The target is a TRAM domain-containing protein from Haloferax.

Target sequence: MSQIASKNSPDTFTIVNEVNDHGAATLRGDNGSTYHVTSYENSSFRDYLANHHAGDRVRMDIVRAGVRANVWRVSALYPGADE

Starting nanobody, numbered sequentially along the chain: QVQLQESGGGLVQAGGSLRLSCAASGSLSNDDVAGWYRQAPGKQREFVAISYGGDTGYAGSVKGRFTISRDNAKNTVYLQMNSLEPEDTAVYYCNVEQGSDEYWGQGTQVTVSA

Predicted complex (target, then binder):
Amino acid sequence: MSQIASKNSPDTFTIVNEVNDHGAATLRGDNGSTYHVTSYENSSFRDYLANHHAGDRVRMDIVRAGVRANVWRVSALYPGADE
Amino acid sequence: QVQLQESGGGLVQAGGSLRLSCAASGSLSNDDVAGWYRQAPGKQREFVAISYGGDTGYAGSVKGRFTISRDNAKNTVYLQMNSLEPEDTAVYYCNVEQGSDEYWGQGTQVTVSA
């Protein structure tokens, strides 16, 4: 009865391109998919992600931010697991 | 509407410790983002620590030396700063985000002498 567990479990991403001056970043999921992040639910989420470098891993929830593009918004962070 | 007041700053020798407090005028919950930032003279404000959903995270320059904590029953956020270095000298600001609302304190000065 854990069909919702993957939706409630944080995803882990590897940073491919670091947060740039416009707030955009490129992440790779453990499944190999690439995600382009362009927005953040809270400015502190951007600041936290921006304190990371390419190759670092972060746990967060992302949601599709655009209508049809591969464009995502960070909706939650799980900072204790990024080591 | 939340007002934040930092305290606990001061002058300390390198290698010393300080504990900052941030009292919030409203209720805090783990769904609220709490954090600490700092700004040294002539520099941009920089991220120090975040507390969200019961988890914590840190800027690389302070990891292992600083600990953010919170007591939601007291509506207070803390920053324990150990092994202080002169490079930690800055005004430290408390930040709370509740949904789309963002609140900042006025800051407390921390000065670390060699």

Every structure and binding outcome here is a computed prediction, not a measurement.

## Step 1: Tyr52Val

Tyr52Val, in the binder's CDR2, ranks far lower than the starting design. The tyrosine packs against the target's Phe45, Ala76 and Leu77, whereas the valine variant has no reliable pose. Valine is probably too short to span this hydrophobic patch, and the starting design remains the incumbent.

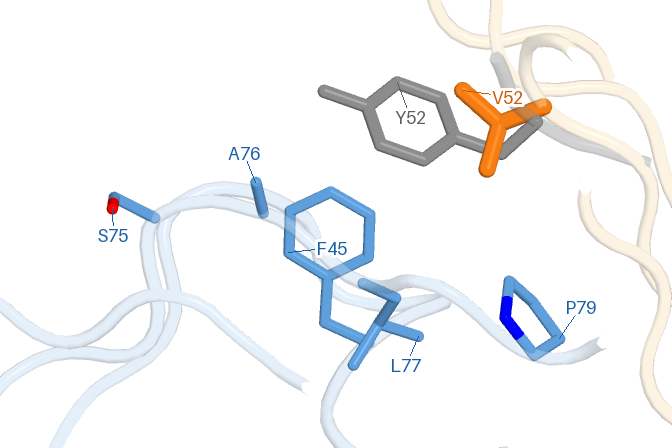
Tyr52Val laid onto the earlier pose, with the old side chain gray, the new one orange and target residues, including Phe45, Ala76 and Leu77, blue. Dashes in these pictures mark polar contacts in a single prediction; a bond that most other predictions lack is treated as absent in the text.

## Step 2: Asp55Ile

Asp55Ile, also in CDR2, is expected to reduce affinity sharply and is dropped. The aspartate rests against the target's Pro79, and with isoleucine no convincing complex emerges. A hydrophobic residue ought to suit proline, so the trouble may be shape: isoleucine branches right beside the backbone.

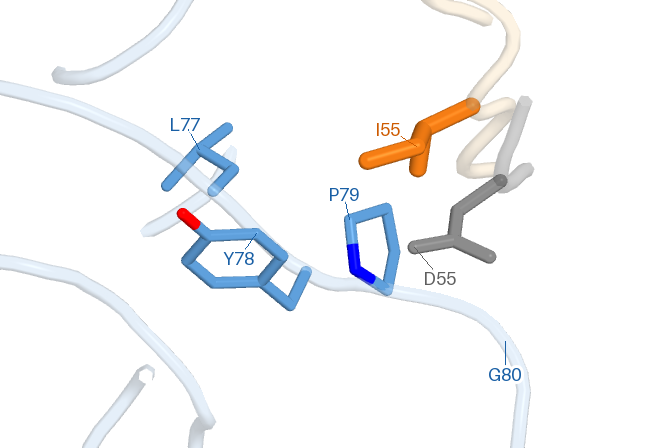
Asp55Ile with target Leu77, Tyr78, Pro79 and Gly80.

## Step 3: Tyr52Met, Gly99Ser, Glu102Tyr

Combining Tyr52Met with the CDR3 edits Gly99Ser and Glu102Tyr gives what is expected to be a much weaker binder, so none is kept. In the incumbent, Gly99 grazes the target's Asn42 and Glu102 hydrogen-bonds to its Ser43. The variant cannot be placed with confidence. Losing the Tyr52 ring could be enough, but the edits cannot be separated.

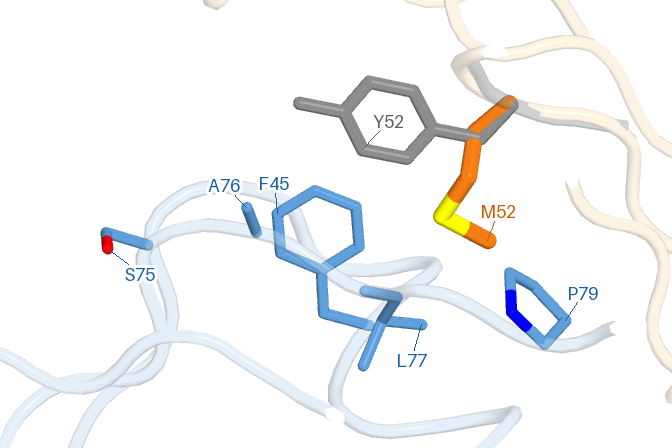
Tyr52Met laid onto the earlier pose, near target Phe45, Ala76 and Leu77.

## Step 4: Asp55Phe

With Asp55Phe the design ranks higher and becomes the incumbent. Where aspartate meets only the target's Pro79, phenylalanine lies against both Tyr78 and Pro79. These two rings offer a largely nonpolar surface, which plausibly favors a flat hydrophobic partner over a carboxylate.

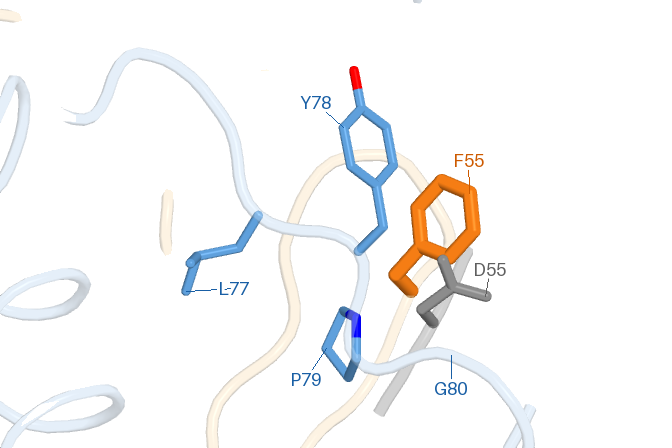
Asp55Phe with target Tyr78 and Pro79.

## Step 5: Gly57Ile

The CDR2 edit Gly57Ile ranks far below the incumbent and is discarded. Gly57 only brushes the target's Tyr48 and Pro79, and isoleucine leaves the binding mode uncertain. There may be no room for a bulky side chain, or the backbone may need glycine's flexibility.

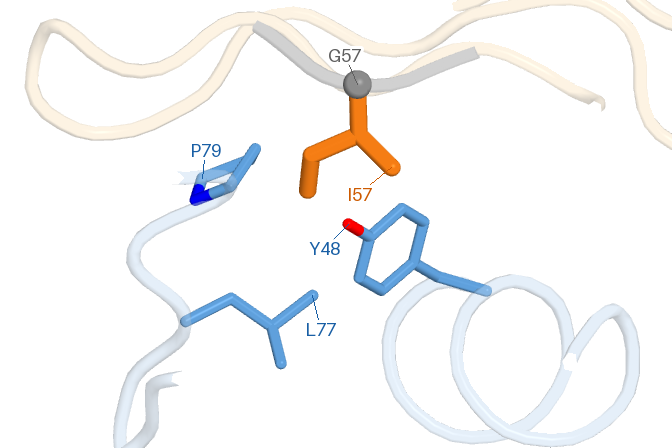
Gly57Ile laid onto the earlier pose, near target Tyr48, Leu77 and Pro79.

## Step 6: Val33Ala

In CDR1, Val33Ala is expected to reduce affinity greatly, so valine stays. It sits against the target's Asn42 and Phe45, while the alanine variant finds no dependable pose. Removing two methyl groups probably leaves a gap in the packing.

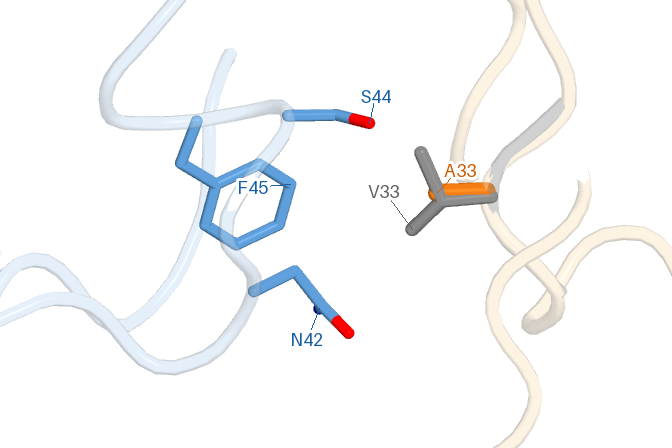
Val33Ala laid onto the earlier pose, near target Asn42, Ser44 and Phe45.

## Step 7: Phe55Ala, Gly57Leu, Ala59Arg

Together, the CDR2 edits Phe55Ala, Gly57Leu and Ala59Arg rank far lower and are not carried forward. They remove the ring that covers the target's Tyr78 and Pro79, put bulk at position 57 again, and enlarge an alanine that skims the target's Asn51. No credible complex results, and any of the three could be responsible.

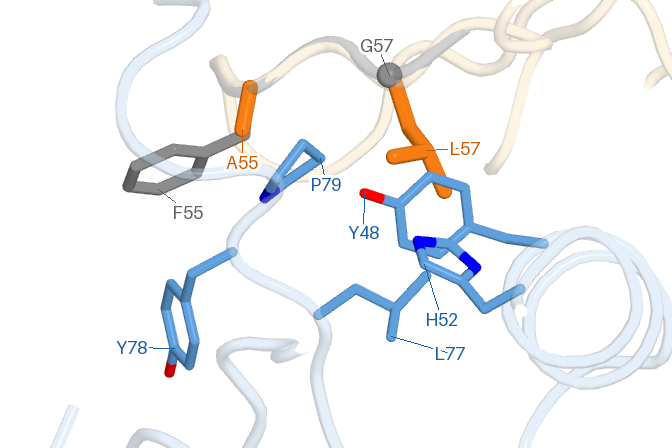
Phe55Ala and Gly57Leu laid onto the earlier pose, near target Tyr48, Tyr78 and Pro79.

## Step 8: Ala59Tyr

The Ala59Tyr variant is expected to be a far weaker binder and is set aside. Alanine makes only glancing contact with the target's Asn51, yet tyrosine leaves no trustworthy pose. Light contact need not mean spare room, and a large side chain may crowd the target's helix here.

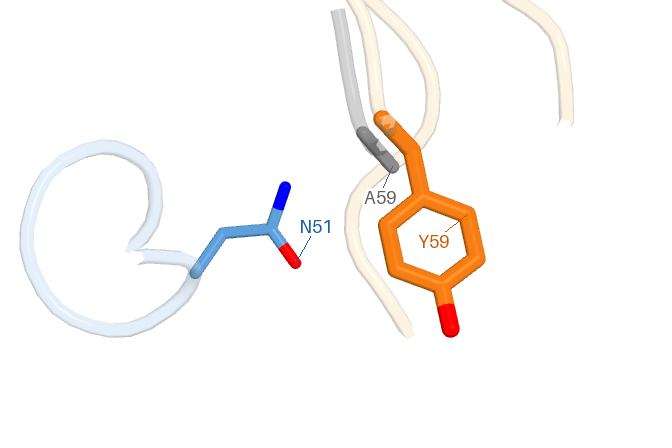
Ala59Tyr with target Asn51.

## Step 9: Ile50Leu, Tyr58Phe, Glu97Asp

Ile50Leu and Tyr58Phe in CDR2, with Glu97Asp in CDR3, are expected to enhance affinity, and all three enter the incumbent. Leu50 keeps isoleucine's contact with the target's Tyr48 but gives up Ser44, while position 58 stays marginal to Tyr48 and Asn51.

Glu97 already hydrogen-bonds to the target's Ser43 side chain and to the backbone of Ser43 and Ser44. Asp97 keeps these bonds and adds others to Asn42 and the Ser44 side chain. The serines begin a helix, where exposed backbone NH groups welcome a carboxylate. Meanwhile the binder's Val33 gains contact with Ser44, and its Asn95 loses a hydrogen bond to that residue. The richer network is an appealing explanation, but no variant isolates Glu97Asp.

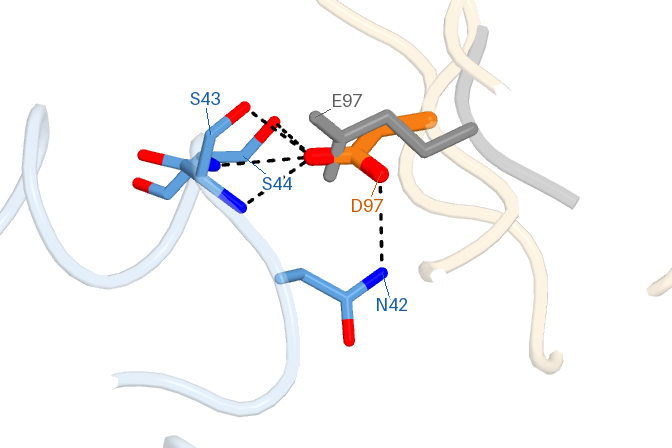
Glu97Asp with target Asn42, Ser43 and Ser44.

## Step 10: Gly53Arg

Gly53Arg, in CDR2, ranks far higher and gives the new incumbent. Glycine has no consistent target contact, arginine just reaches the target's Ala76, and the binder's Val33 slips off Asn42. These contacts do not explain the gain. Arginine might steady the loop, or offset the negative charge of a target rich in acidic residues.

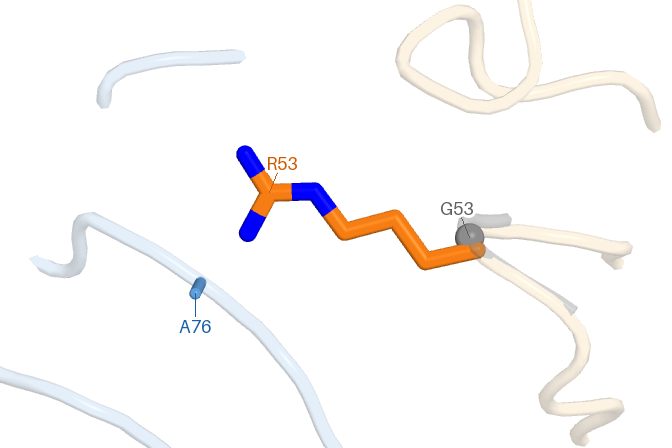
Gly53Arg with target Ala76.

## Step 11: Phe55His

Phe55His ranks about level with the incumbent, which keeps phenylalanine. Histidine covers the same target residues, Tyr78 and Pro79, and adds a hydrogen bond to the Pro79 backbone. That bond may merely repay the cost of taking a more polar ring out of water.

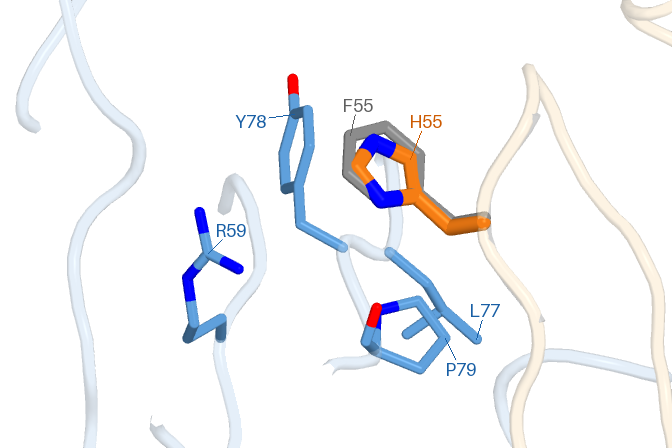
Phe55His with target Tyr78 and Pro79.

## Step 12: Tyr52Asn, Gly57Asn, Phe58Leu

The CDR2 combination Tyr52Asn, Gly57Asn and Phe58Leu is expected to reduce affinity severely and is rejected. It takes the ring away from the target's Phe45, Ala76 and Leu77 and alters two residues at the edge of its Tyr48, leaving the pose unresolved. This fits the earlier losses at positions 52 and 57 but says little about Phe58Leu itself.

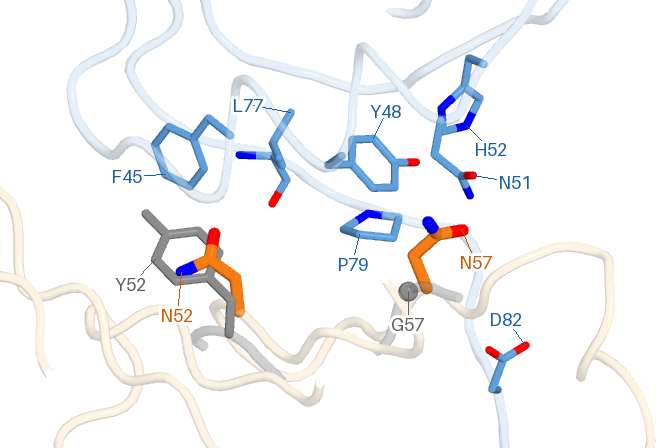
Tyr52Asn and Gly57Asn with target residues including Phe45, Tyr48, Leu77 and Pro79.

## Step 13: Asp97Gln

With Asp97Gln the nanobody is expected to be a much weaker binder, so aspartate stays. Glutamine still hydrogen-bonds to the target's Ser43 and Ser44, but loses the bonds to Asn42 and to the Ser44 backbone. A new contact between the binder's Val33 and the target's Phe45 does not compensate. Both glutamate and aspartate reach the backbone of both serines, which suggests that the start of this helix prefers a negative charge.

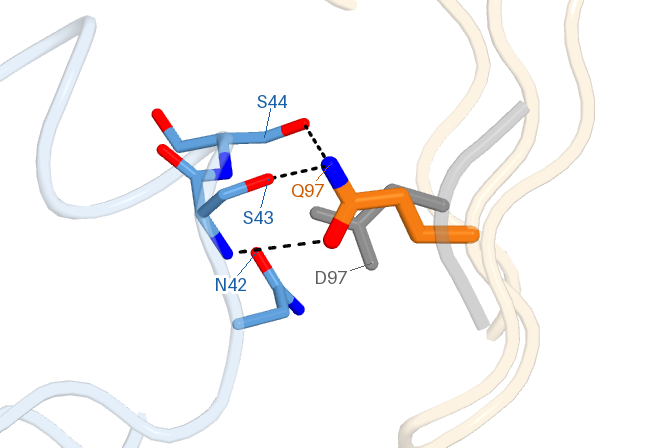
Asp97Gln with target Asn42, Ser43 and Ser44.

## Step 14: Phe55Leu

Phe55Leu leaves expected affinity essentially unchanged, and the incumbent stands. Leucine lies against the target's Tyr78 and Pro79 as phenylalanine does, so aromaticity seems dispensable. Leucine, phenylalanine and histidine all branch one carbon further out than isoleucine, which supports the shape argument from step 2, although that edit was made on an earlier design.

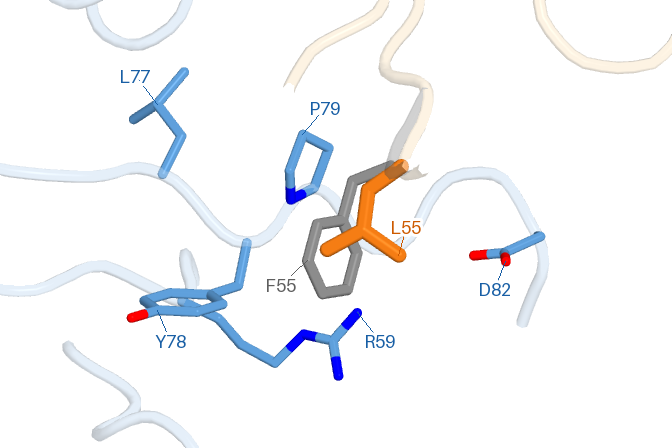
Phe55Leu with target Tyr78 and Pro79.

## Step 15: Arg53Phe

Arg53Phe ranks far lower, and arginine is retained. Its faint contact with the target's Ala76 disappears, and phenylalanine makes no lasting contact of its own. So small a change hardly explains the drop. With both glycine and phenylalanine well behind arginine, charge or flexible reach seems more important than bulk.

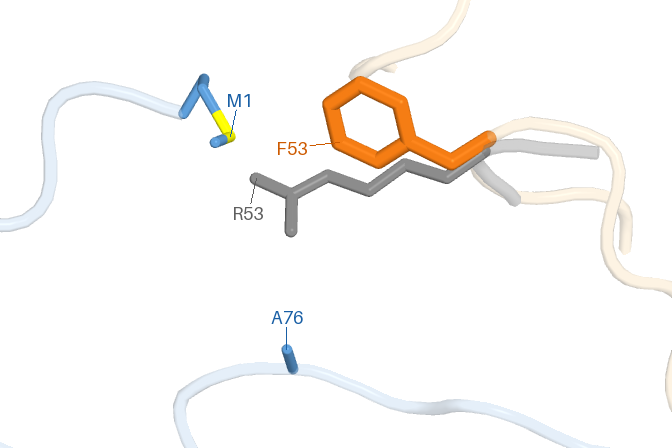
Arg53Phe with target Met1 and Ala76.

## Step 16: Asn95Asp

In CDR3, Asn95Asp is expected to reduce affinity and is not adopted. Asparagine hardly meets the target's Ser44, whereas aspartate hydrogen-bonds to it, and the binder's Val33 regains the target's Asn42 and Phe45. The contacts alone would suggest a gain. Perhaps a second carboxylate near the binder's Asp97 costs more than the new bond returns.

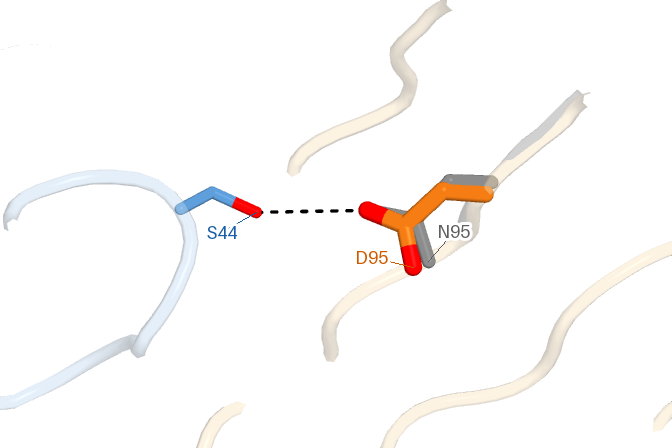
Asn95Asp with target Ser44.

## Step 17: Ala34Val

The CDR1 edit Ala34Val ranks about the same as the incumbent, so alanine remains. Neither residue has a persistent contact with the target. Neighboring Val33 picks up the target's Phe45, with no evident benefit.

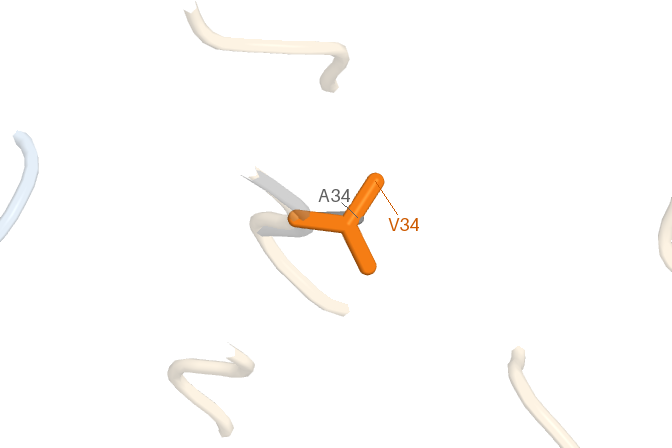
Ala34Val, with no target residue close enough to be drawn.

## The final design

The best design overall is the incumbent from step 10, carrying Ile50Leu, Gly53Arg, Asp55Phe, Tyr58Phe and Glu97Asp. It ranks far higher than the start, and its interface is predicted with confidence.

Final sequence: QVQLQESGGGLVQAGGSLRLSCAASGSLSNDDVAGWYRQAPGKQREFVALSYRGFTGFAGSVKGRFTISRDNAKNTVYLQMNSLEPEDTAVYYCNVDQGSDEYWGQGTQVTVSA

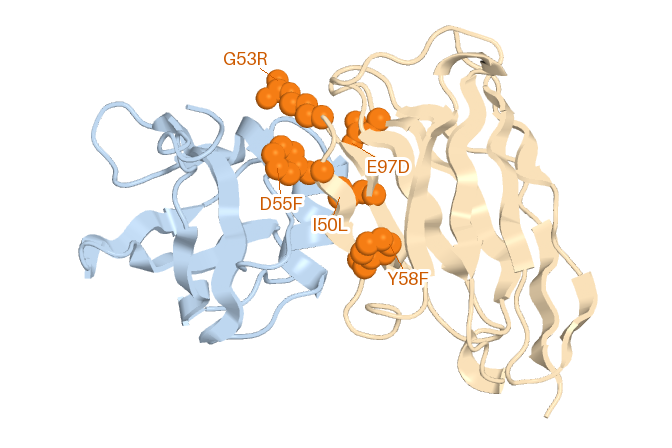
The whole final complex, with the target pale blue, the binder pale orange and the side chains that differ from the start as orange spheres.

## What this target wants

At the target's Asn42, Ser43 and Ser44, the predictions favor a carboxylate at binder position 97, aspartate in the best design, with Val33 packed alongside and Glu102 bonding to Ser43. Along the same helix, the binder's Tyr37 meets Asp47, Phe47 and Leu50 cover Tyr48, and the Gly60 backbone bonds to Asn51. The framework contacts among these are never tested by an edit.

On the neighboring nonpolar surface, the predictions favor Tyr52 against the target's Phe45, Ala76 and Leu77, and phenylalanine, histidine or leucine at position 55 against its Tyr78 and Pro79. They strongly favor arginine at position 53, for reasons the contacts leave open, and they prefer Gly57 and Ala59 to the larger residues tried.

They argue against shrinking Val33 or Tyr52, and against isoleucine at 55, glutamine at 97 or an extra acid at 95. An added hydrogen bond, as at positions 55 and 95, does not by itself improve predicted affinity.